# Shaping a nanobody against ClpS 2

The starting design is a nanobody modelled against ATP-dependent Clp protease adapter protein ClpS 2 from Alphaproteobacteria. Its binding loops (CDRs) and framework cradle neighboring target loops, while CDR3 reaches along a target strand.

Target sequence: MPEITTKPRTKVKPQTERPKLYKVILINDDFTPREFVVTVLKGEFKLSEDQAHRIMITAHRRGVCVVAVFTKDVAETKATRATDAGKAKGYPLLFTTEPEE

Starting design: QVQLQESGGGLVAAGGSLRLSCAASGNTAGIVNMGWYRQAPGKERELVASISSGGITNYADSVKGRFTISRDNAKNTVYLAMASLKPEDTAVYYCAAIQRLRLSGGPSSYTNIRYWGQGTQVTVSS

Predicted structure:
């Protein structure tokens, strides 16, 4: 049998090809009622009452708050649905996305 | 950028009426909401009424049935018709607008920009 003369396999770092993650971000607007913001946060993002209130308060104080992190398509779908829930009531509610890294 | 100009404030007797106007000028594309806030001395600014670009209106409970918000899309102007005015309606009334812009830095990235007018005084005397 021919002798195998190939070099030992070069140490390869683990693959870094995983789905890029995206933040969903709540943008404060001062037009949308606080109770409605909490309702959307709980319903679309499966947050507890306490988590939703903290996010709403943070957005009020700081202008923005990260809501959750998902893969790109999931983040965009959830941000769009949450934003559309506000539009249906005439509110300028905005959930936007950006890459996590 | 957007500029907002209020008009129509003044002194009026209780039970009377006023009509406020707010004209938006400048780069008005992407305005998704316009509305009115008021601030009485020593109190926090509160939303009075708003109207979306699609025509959906919202009102504070304290003004429902007395105030009507409307818009003239051709003039980029919103109006607040105030009837049955009470002394507790006395405040500086501010026009506000929300402009939504798509950002170029990522997929489906947006922001809201908020604009305020300078305010117009409404004083309701007994």
């Amino acid at each position: 049998m021919p002798e195998i003369t190939t070099k030992p396999r070069t140490k390869v770092k683990p693959q870094t090809e995983r789905p890029k993650l995206y933040k969903v971000i709540l943008i404060n607007d001062d037009f949308t009622p606080r109770e409605f913001v909490v309702t959307v946060l709980k319903g679309e993002f499966k947050l507890s009452e306490d988590q939703a209130h903290r996010i709403m308060i943070t957005a009020h104080r700081r202008g923005v708050c990260v809501v959750a992190v998902f893969t790109k398509d999931v983040a965009e779908t959830k941000a769009t649905r949450a934003t559309d829930a506000g539009k249906a009531k005439g509110y300028p509610l905005l959930f936007t996305t950006e890459p996590e890294e | 950028q957007v500029q907002l100009q209020e008009s129509g404030g003044g002194l009026v007797a209780a039970g009377g009426s006023l009509r406020l106007s707010c004209a938006a000028s400048g780069n008005t594309a992407g305005i998704v909401n316009m509305g009115w806030y008021r601030q009485a001395p020593g109190k926090e600014r509160e939303l009075v009424a708003s109207i979306s670009s699609g025509g959906i209106t919202n009102y504070a409970d304290s003004v429902k049935g007395r105030f009507t918000i409307s818009r003239d899309n051709a003039k980029n102007t919103v109006y607040l018709a105030m009837a049955s005015l009470k002394p507790e309606d006395t405040a500086v009334y501010y026009c506000a607008a929300i402009q939504r812009l798509r950002l170029s830095g990522g997929p489906s990235s947006y922001t809201n920009i908020r604009y305020w007018g300078q305010g117009t005084q409404v004083t309701v005397s007994s």

Numbering is sequential along each chain and follows no antibody scheme. Target Phe31 nestles among binder Asn33, Tyr37, Leu47, Ser50, Ala96 and Ile98. CDR2 covers target Lys89 to Tyr91, and CDR3 follows target Pro92 to Thr97.

All structures here are predicted, and the binding outcomes are computed from those models, with nothing measured. Each mutant is compared with the parent sequence, the best design up to that point.

## CDR3, CDR2 and the target's loops

What does R114A do near the end of CDR3? Computed binding goes up, and the change is kept. Arg114 forms a salt bridge with target Asp30, whereas alanine makes no lasting contact. The contacts alone do not explain the gain, but this salt bridge appears dispensable.

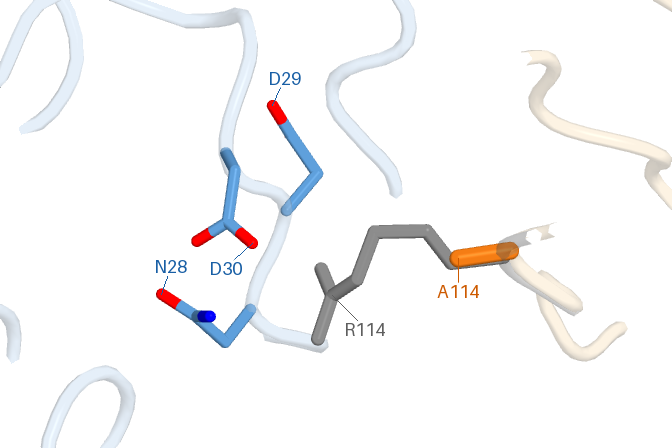
R114A is shown beside target Asn28, Asp29 and Asp30, with the old side chain gray, the new one orange and target residues blue. Only one of the repeated predictions is pictured each time, with dashes for its possible hydrogen bonds; the text goes by what most predictions agree on, which may be fewer bonds.

How does R100Y, also in CDR3, fare? It underperforms badly in silico. Arg100 hydrogen-bonds to the backbone of target Pro92 and Leu93 and rests against Leu94, while the mutant cannot be placed reliably. In this background, tyrosine apparently cannot take over from the flexible arginine.

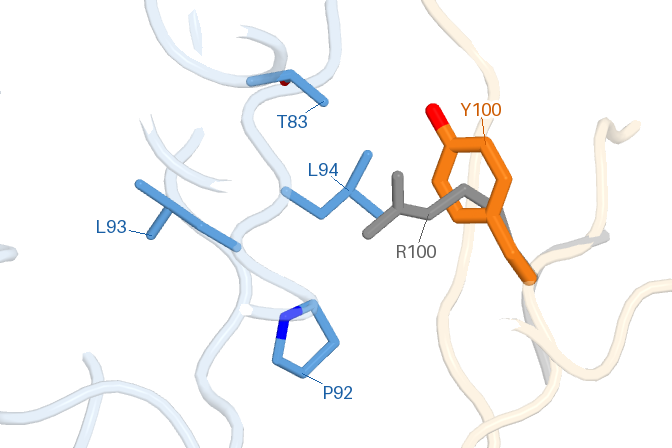
R100Y is overlaid on the parent pose near target Pro92, Leu93 and Leu94.

What if S50R and I56K in CDR2 accompany P107A in CDR3? The calculation strongly disfavors the mutant and finds no dependable pose. In the parent sequence, Ser50 touches target Phe31, Ile56 meets target Lys89 and Gly90, and Pro107 meets target Glu76. Crowding by arginine or repulsion between lysines could contribute, but neither is isolated.

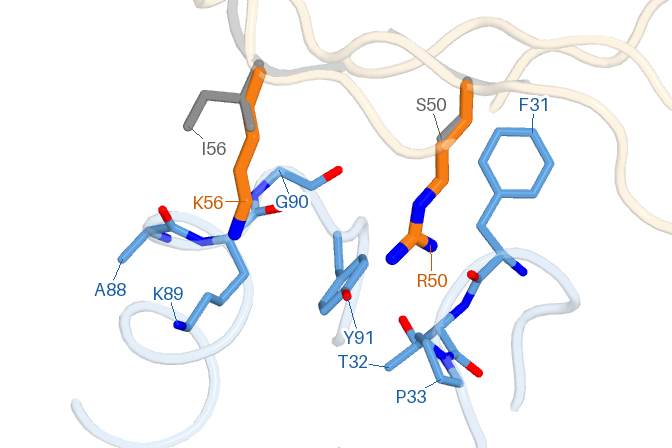
S50R and I56K are overlaid on the parent pose near target Phe31, Lys89 and Gly90.

What happens when R100G removes a CDR3 side chain? Computed binding goes down sharply, leaving the pose uncertain. Glycine cannot reach the backbone of target Pro92 and Leu93 or cover Leu94 as arginine does, and it may also loosen the loop.

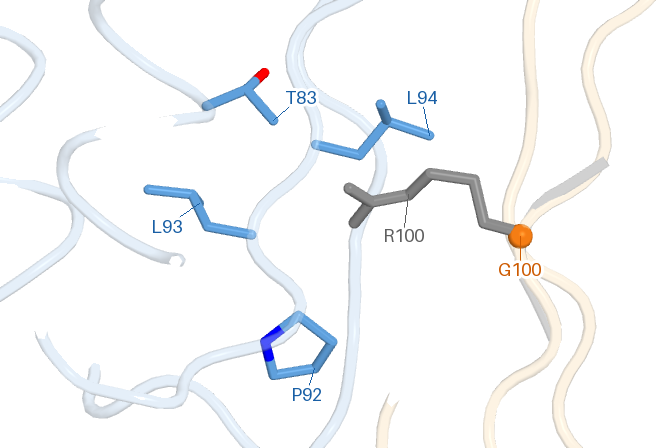
R100G is overlaid on the parent pose near target Pro92, Leu93 and Leu94.

## Along the length of CDR3

What comes of the conservative CDR3 pair I98L and S108T? The modelled interface improves, and both are carried forward. Leu98 retains isoleucine's contacts with target Phe31 and Pro92 and adds Asp29. Thr108 keeps serine's contacts with target Glu76, Thr96 and Thr97 and adds a hydrogen bond to Thr97. Binder Asn112 also reaches target Ile27. Together these gains seem to outweigh binder Tyr37 and Ala96 easing off target Phe31, and Arg100 losing its bond to target Leu93.

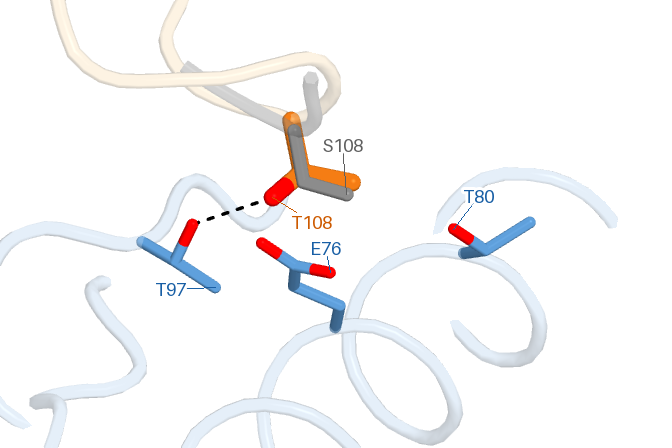
S108T appears with target Glu76, Thr80 and Thr97.

How does CDR3 respond to A96S, R100M and A114P? The trio is predicted to impair binding severely, and no clear pose emerges. The alanines only graze target Phe31 and Asp30, but Arg100 donates a hydrogen bond to target Pro92 that methionine's side chain cannot supply. That loss may matter, as may proline's constraint on the backbone.

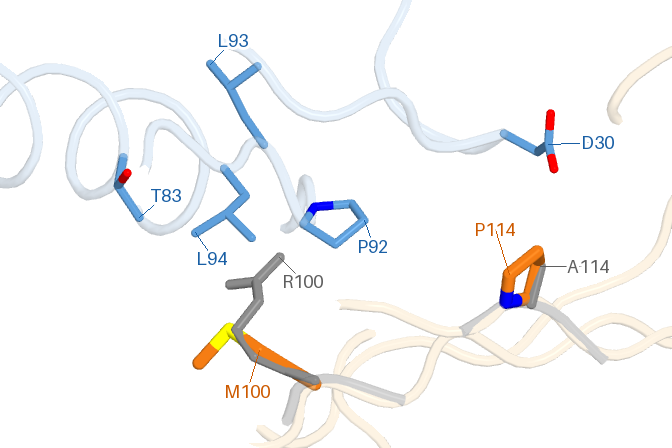
R100M and A114P are overlaid on the parent pose near target Asp30, Pro92 and Leu94.

And T111I, in the same loop? Computed binding is essentially unchanged, so the parent sequence stays. Thr111 only brushes target Leu94, and isoleucine finds no steady partner. Binder Thr108 loses its contact with target Glu76 and its backbone pairing with target Thr97, at no evident cost.

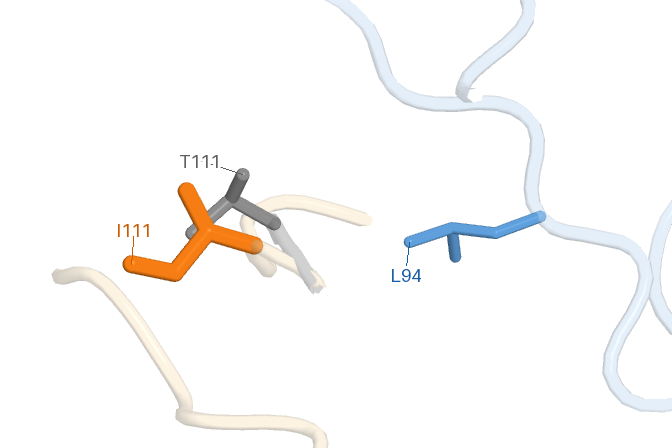
T111I appears beside target Leu94.

What do A96S, L98K and Y110H do together in CDR3? This mutant underperforms by a wide margin in silico and has no trustworthy pose. Ala96 skims target Phe31, Leu98 lies against target Asp29, Phe31 and Pro92, and Tyr110 covers target Leu94. Each replacement is more polar, which may suit these largely hydrophobic contacts poorly.

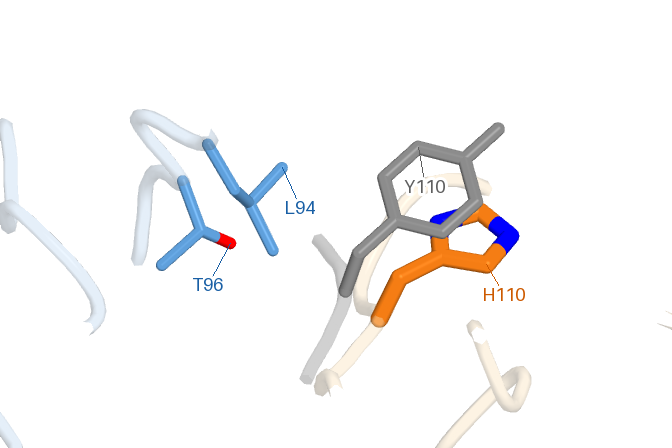
Y110H is overlaid on the parent pose near target Leu94 and Thr96.

## The loop around target Pro92

What follows from N33W in CDR1 with R100Y and A114K in CDR3? The mutant outperforms the parent sequence in silico and replaces it. Trp33 gives up asparagine's hydrogen bond to target Gly90 but offers a broad ring to target Phe31 and Pro92. Tyr100 keeps arginine's contacts, adds packing against target Pro92 and regains the bond to target Leu93. Lys114 restores a salt bridge to target Asp30 and touches Phe31.

Nearby, binder Tyr37 shifts from target Asp30 to Phe31, binder Ala96 returns to that ring as Leu47 leaves it, and binder Ile56 reaches target Ala88. Since R100Y alone is strongly disfavored in an earlier background, tyrosine's fit probably depends on its neighbors. No single change can claim the gain.

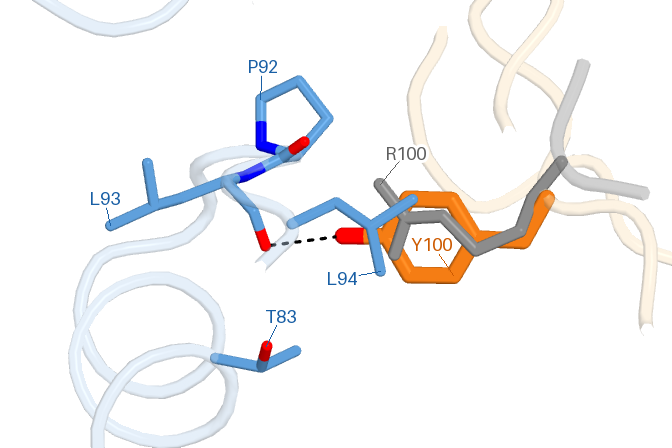
R100Y appears with target Thr83, Pro92, Leu93 and Leu94.

How do N58K in CDR2 and Y100W and Y110F in CDR3 compare? The modelled interface deteriorates. Lys58 preserves the bond to target Lys89 and adds contact with Tyr91, Phe110 keeps tyrosine's contacts, and binder Ile56 slides from target Ala88 to Lys89. Trp100 gains target Thr83 but loses the hydrogen bonds to the Pro92 and Leu93 backbone, a plausible source of the decline.

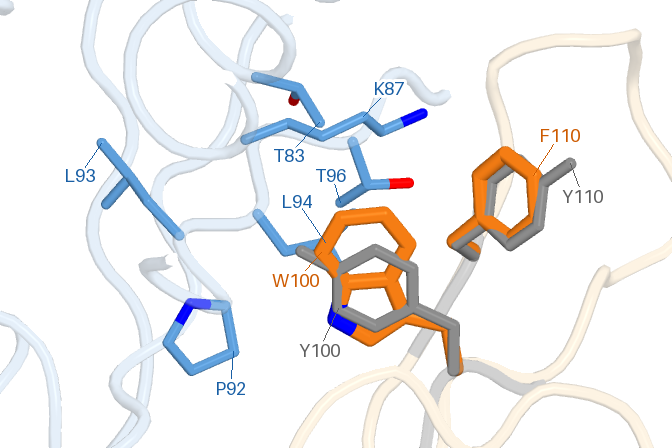
Y100W and Y110F appear with target Thr83, Pro92, Leu94 and Thr96.

What about I56E and N58S in CDR2, with P107Y in CDR3? Computed binding goes down steeply, with no settled pose. Glutamate puts charge where Ile56 meets target Ala88 and Gly90, and serine may be too short for Asn58's bond to target Lys89. Tyrosine adds bulk where Pro107 just skims target Glu76.

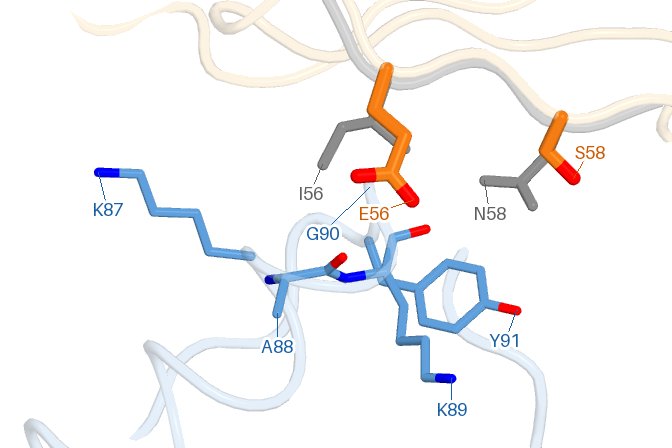
I56E and N58S are overlaid on the parent pose near target Ala88, Lys89 and Gly90.

## The target strand and the adjoining loop

What is the effect of T108D in CDR3? It is heavily disfavored by the calculation, and the nanobody's placement becomes unreliable. Thr108 hydrogen-bonds to target Thr96 and Thr97 while lying against Glu76. Aspartate would bring a negative charge next to that glutamate, so repulsion is a likely explanation.

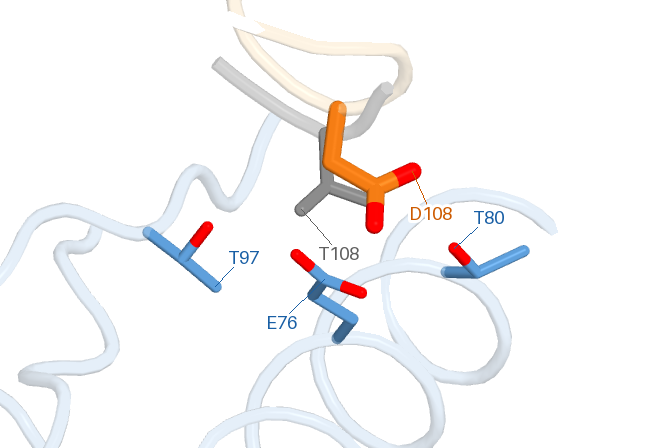
T108D appears with target Glu76, Thr80 and Thr97.

Where do N58I in CDR2 and S109D in CDR3 lead? They are predicted to impair binding greatly and yield no convincing pose. Isoleucine lacks the amide that lets Asn58 bond to the backbone of target Lys89. Ser109 only brushes target Thr96 and Thr97, though a charge there could also be costly.

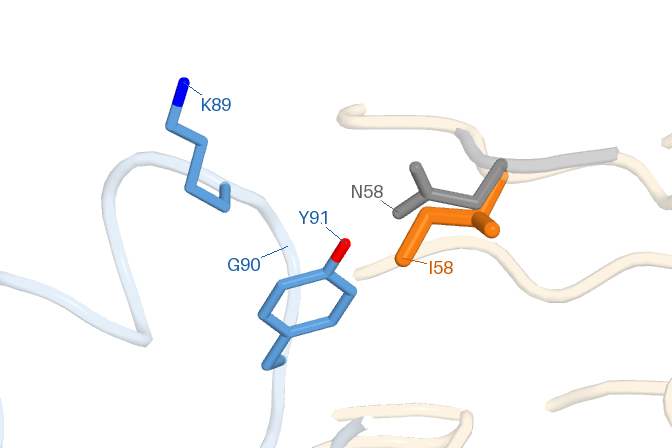
N58I is overlaid on the parent pose near target Lys89, Gly90 and Tyr91.

What if W33I, S52Q and Y110D alter all three CDRs? The modelled interface deteriorates drastically, leaving no well-defined pose. Aromatic cover is removed from target Phe31 and Pro92 (Trp33) and from target Leu94 (Tyr110). Glutamine may also be too large for Ser52's place against target Gly90.

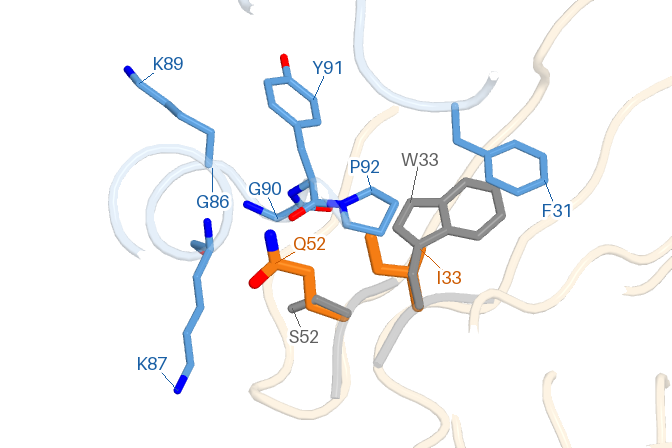
W33I and S52Q are overlaid on the parent pose near target Phe31, Gly90 and Pro92.

How does W33V in CDR1 fare with Y100R and Y110V in CDR3? The mutant underperforms markedly in silico. Val33 still meets target Phe31 and Pro92, and Val110 meets target Leu94, but both offer less surface. Arg100 lacks tyrosine's bond to target Leu93 and its packing against Pro92, while binder Thr108 loses its bond to target Thr96. Renewed contacts from binder Tyr37, Leu47 and Ser50 apparently cannot compensate.

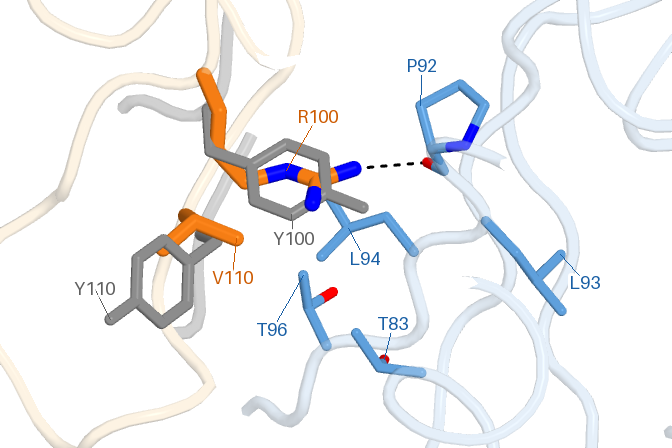
Y100R and Y110V appear with target Pro92, Leu93, Leu94 and Thr96.

What results from S52G in CDR2 plus Y100N and Y110N in CDR3? Computed binding goes far down, and the pose is unresolved. Glycine removes the side chain beside target Gly90. The asparagines can form hydrogen bonds but probably lack the reach and surface that the tyrosines bring to target Pro92 and Leu94.

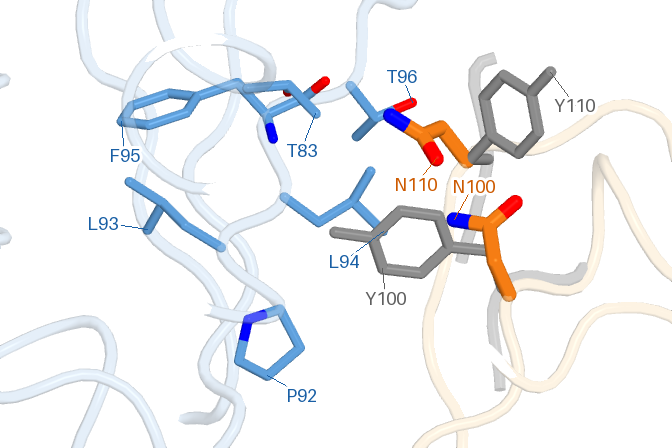
Y100N and Y110N are overlaid on the parent pose near target Pro92, Leu94 and Thr96.

## The pocket around target Phe31

What do L98Y and K114I do at the base of CDR3? The calculation strongly disfavors them and cannot position the nanobody with confidence. Tyrosine may overfill Leu98's space between target Asp29, Phe31 and Pro92. Isoleucine forfeits Lys114's salt bridge to target Asp30, although R114A shows that such a loss need not hurt.

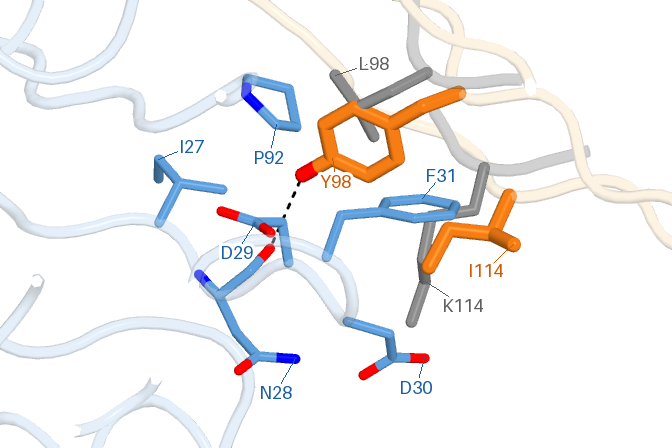
L98Y and K114I appear with target Asp29, Asp30, Phe31 and Pro92.

How are A96Y and P107L received in CDR3? They are predicted to impair binding substantially, with no credible pose. Ala96 already touches target Phe31, so a tyrosine ring may not fit. Pro107 has only glancing contact with target Glu76, but replacing it could reshape the loop.

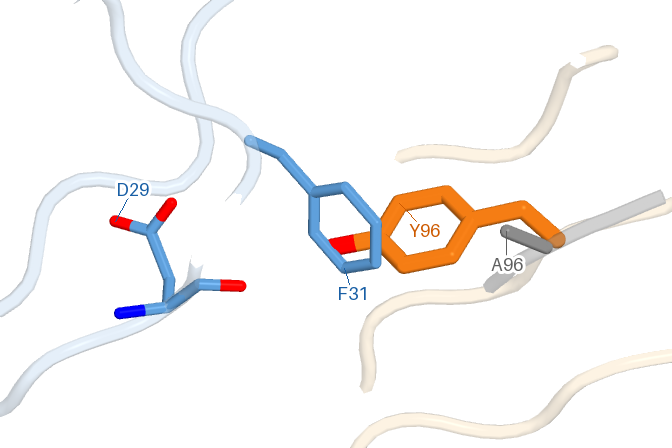
A96Y is overlaid on the parent pose near target Asp29 and Phe31.

What happens with I31F and W33I in CDR1? The modelled interface deteriorates sharply. Binder position 31 makes no lasting contact before or after. Ile33 still reaches target Phe31 and Pro92, but binder Ala96 and Trp116 lose that phenylalanine as Leu47 gains it, and binder Ile56 leaves target Ala88. The larger tryptophan may help seat the whole pocket.

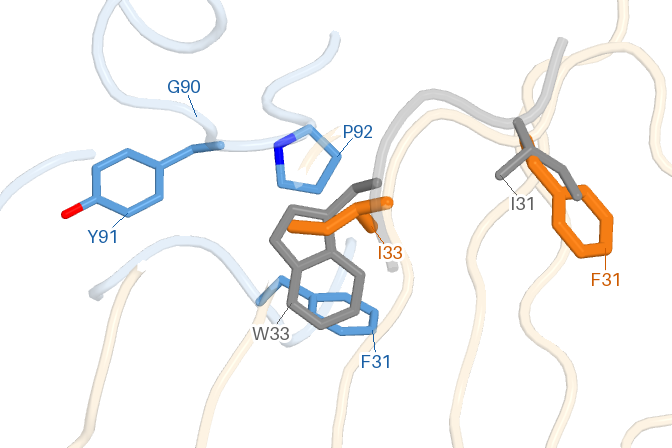
I31F and W33I appear with target Phe31, Gly90, Tyr91 and Pro92.

## The whole interface

The best design is the mutant that introduces N33W, R100Y and A114K. Relative to the starting design it carries N33W, I98L, R100Y, S108T and R114K. It far outperforms the start in silico, and its interface is confidently predicted.

Final design: QVQLQESGGGLVAAGGSLRLSCAASGNTAGIVWMGWYRQAPGKERELVASISSGGITNYADSVKGRFTISRDNAKNTVYLAMASLKPEDTAVYYCAALQYLRLSGGPTSYTNIKYWGQGTQVTVSS

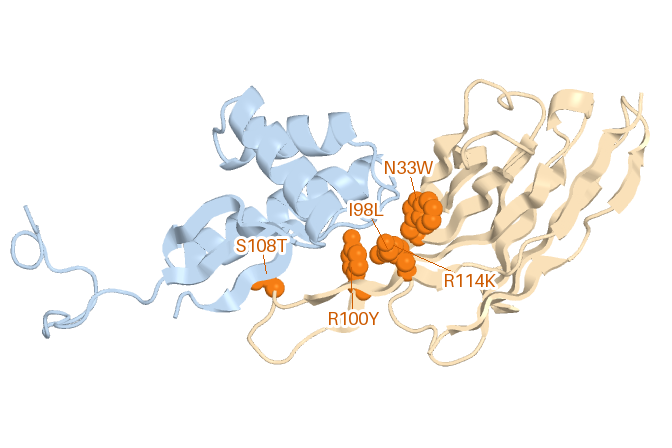
The final complex shows the target in pale blue and the binder in pale orange, with side chains that differ from the start as orange spheres.

The predictions favor a snug hydrophobic pocket for target Phe31, built from binder Trp33, Leu98, a small Ala96 and the framework aromatics Tyr37 and Trp116. At its rim, binder Lys114 pairs with target Asp30, though a positive charge there is not always needed.

Along target Pro92 to Leu94, they favor a side chain at binder position 100 that both covers the surface and donates hydrogen bonds to the backbone: arginine in the early setting, tyrosine in the final one. An aromatic at binder position 110 covers target Leu94, and neutral Thr108 bonds to the target strand. In CDR2, small Ser52, nonpolar Ile56 and hydrogen-bonding Asn58 suit target Ala88 to Gly90.

The calculations argue most directly against glycine at binder position 100 and aspartate at 108. The combined changes also suggest avoiding smaller replacements for Trp33, Tyr100 and Tyr110, and extra bulk or charge at binder positions 50, 96 and 98, around target Phe31.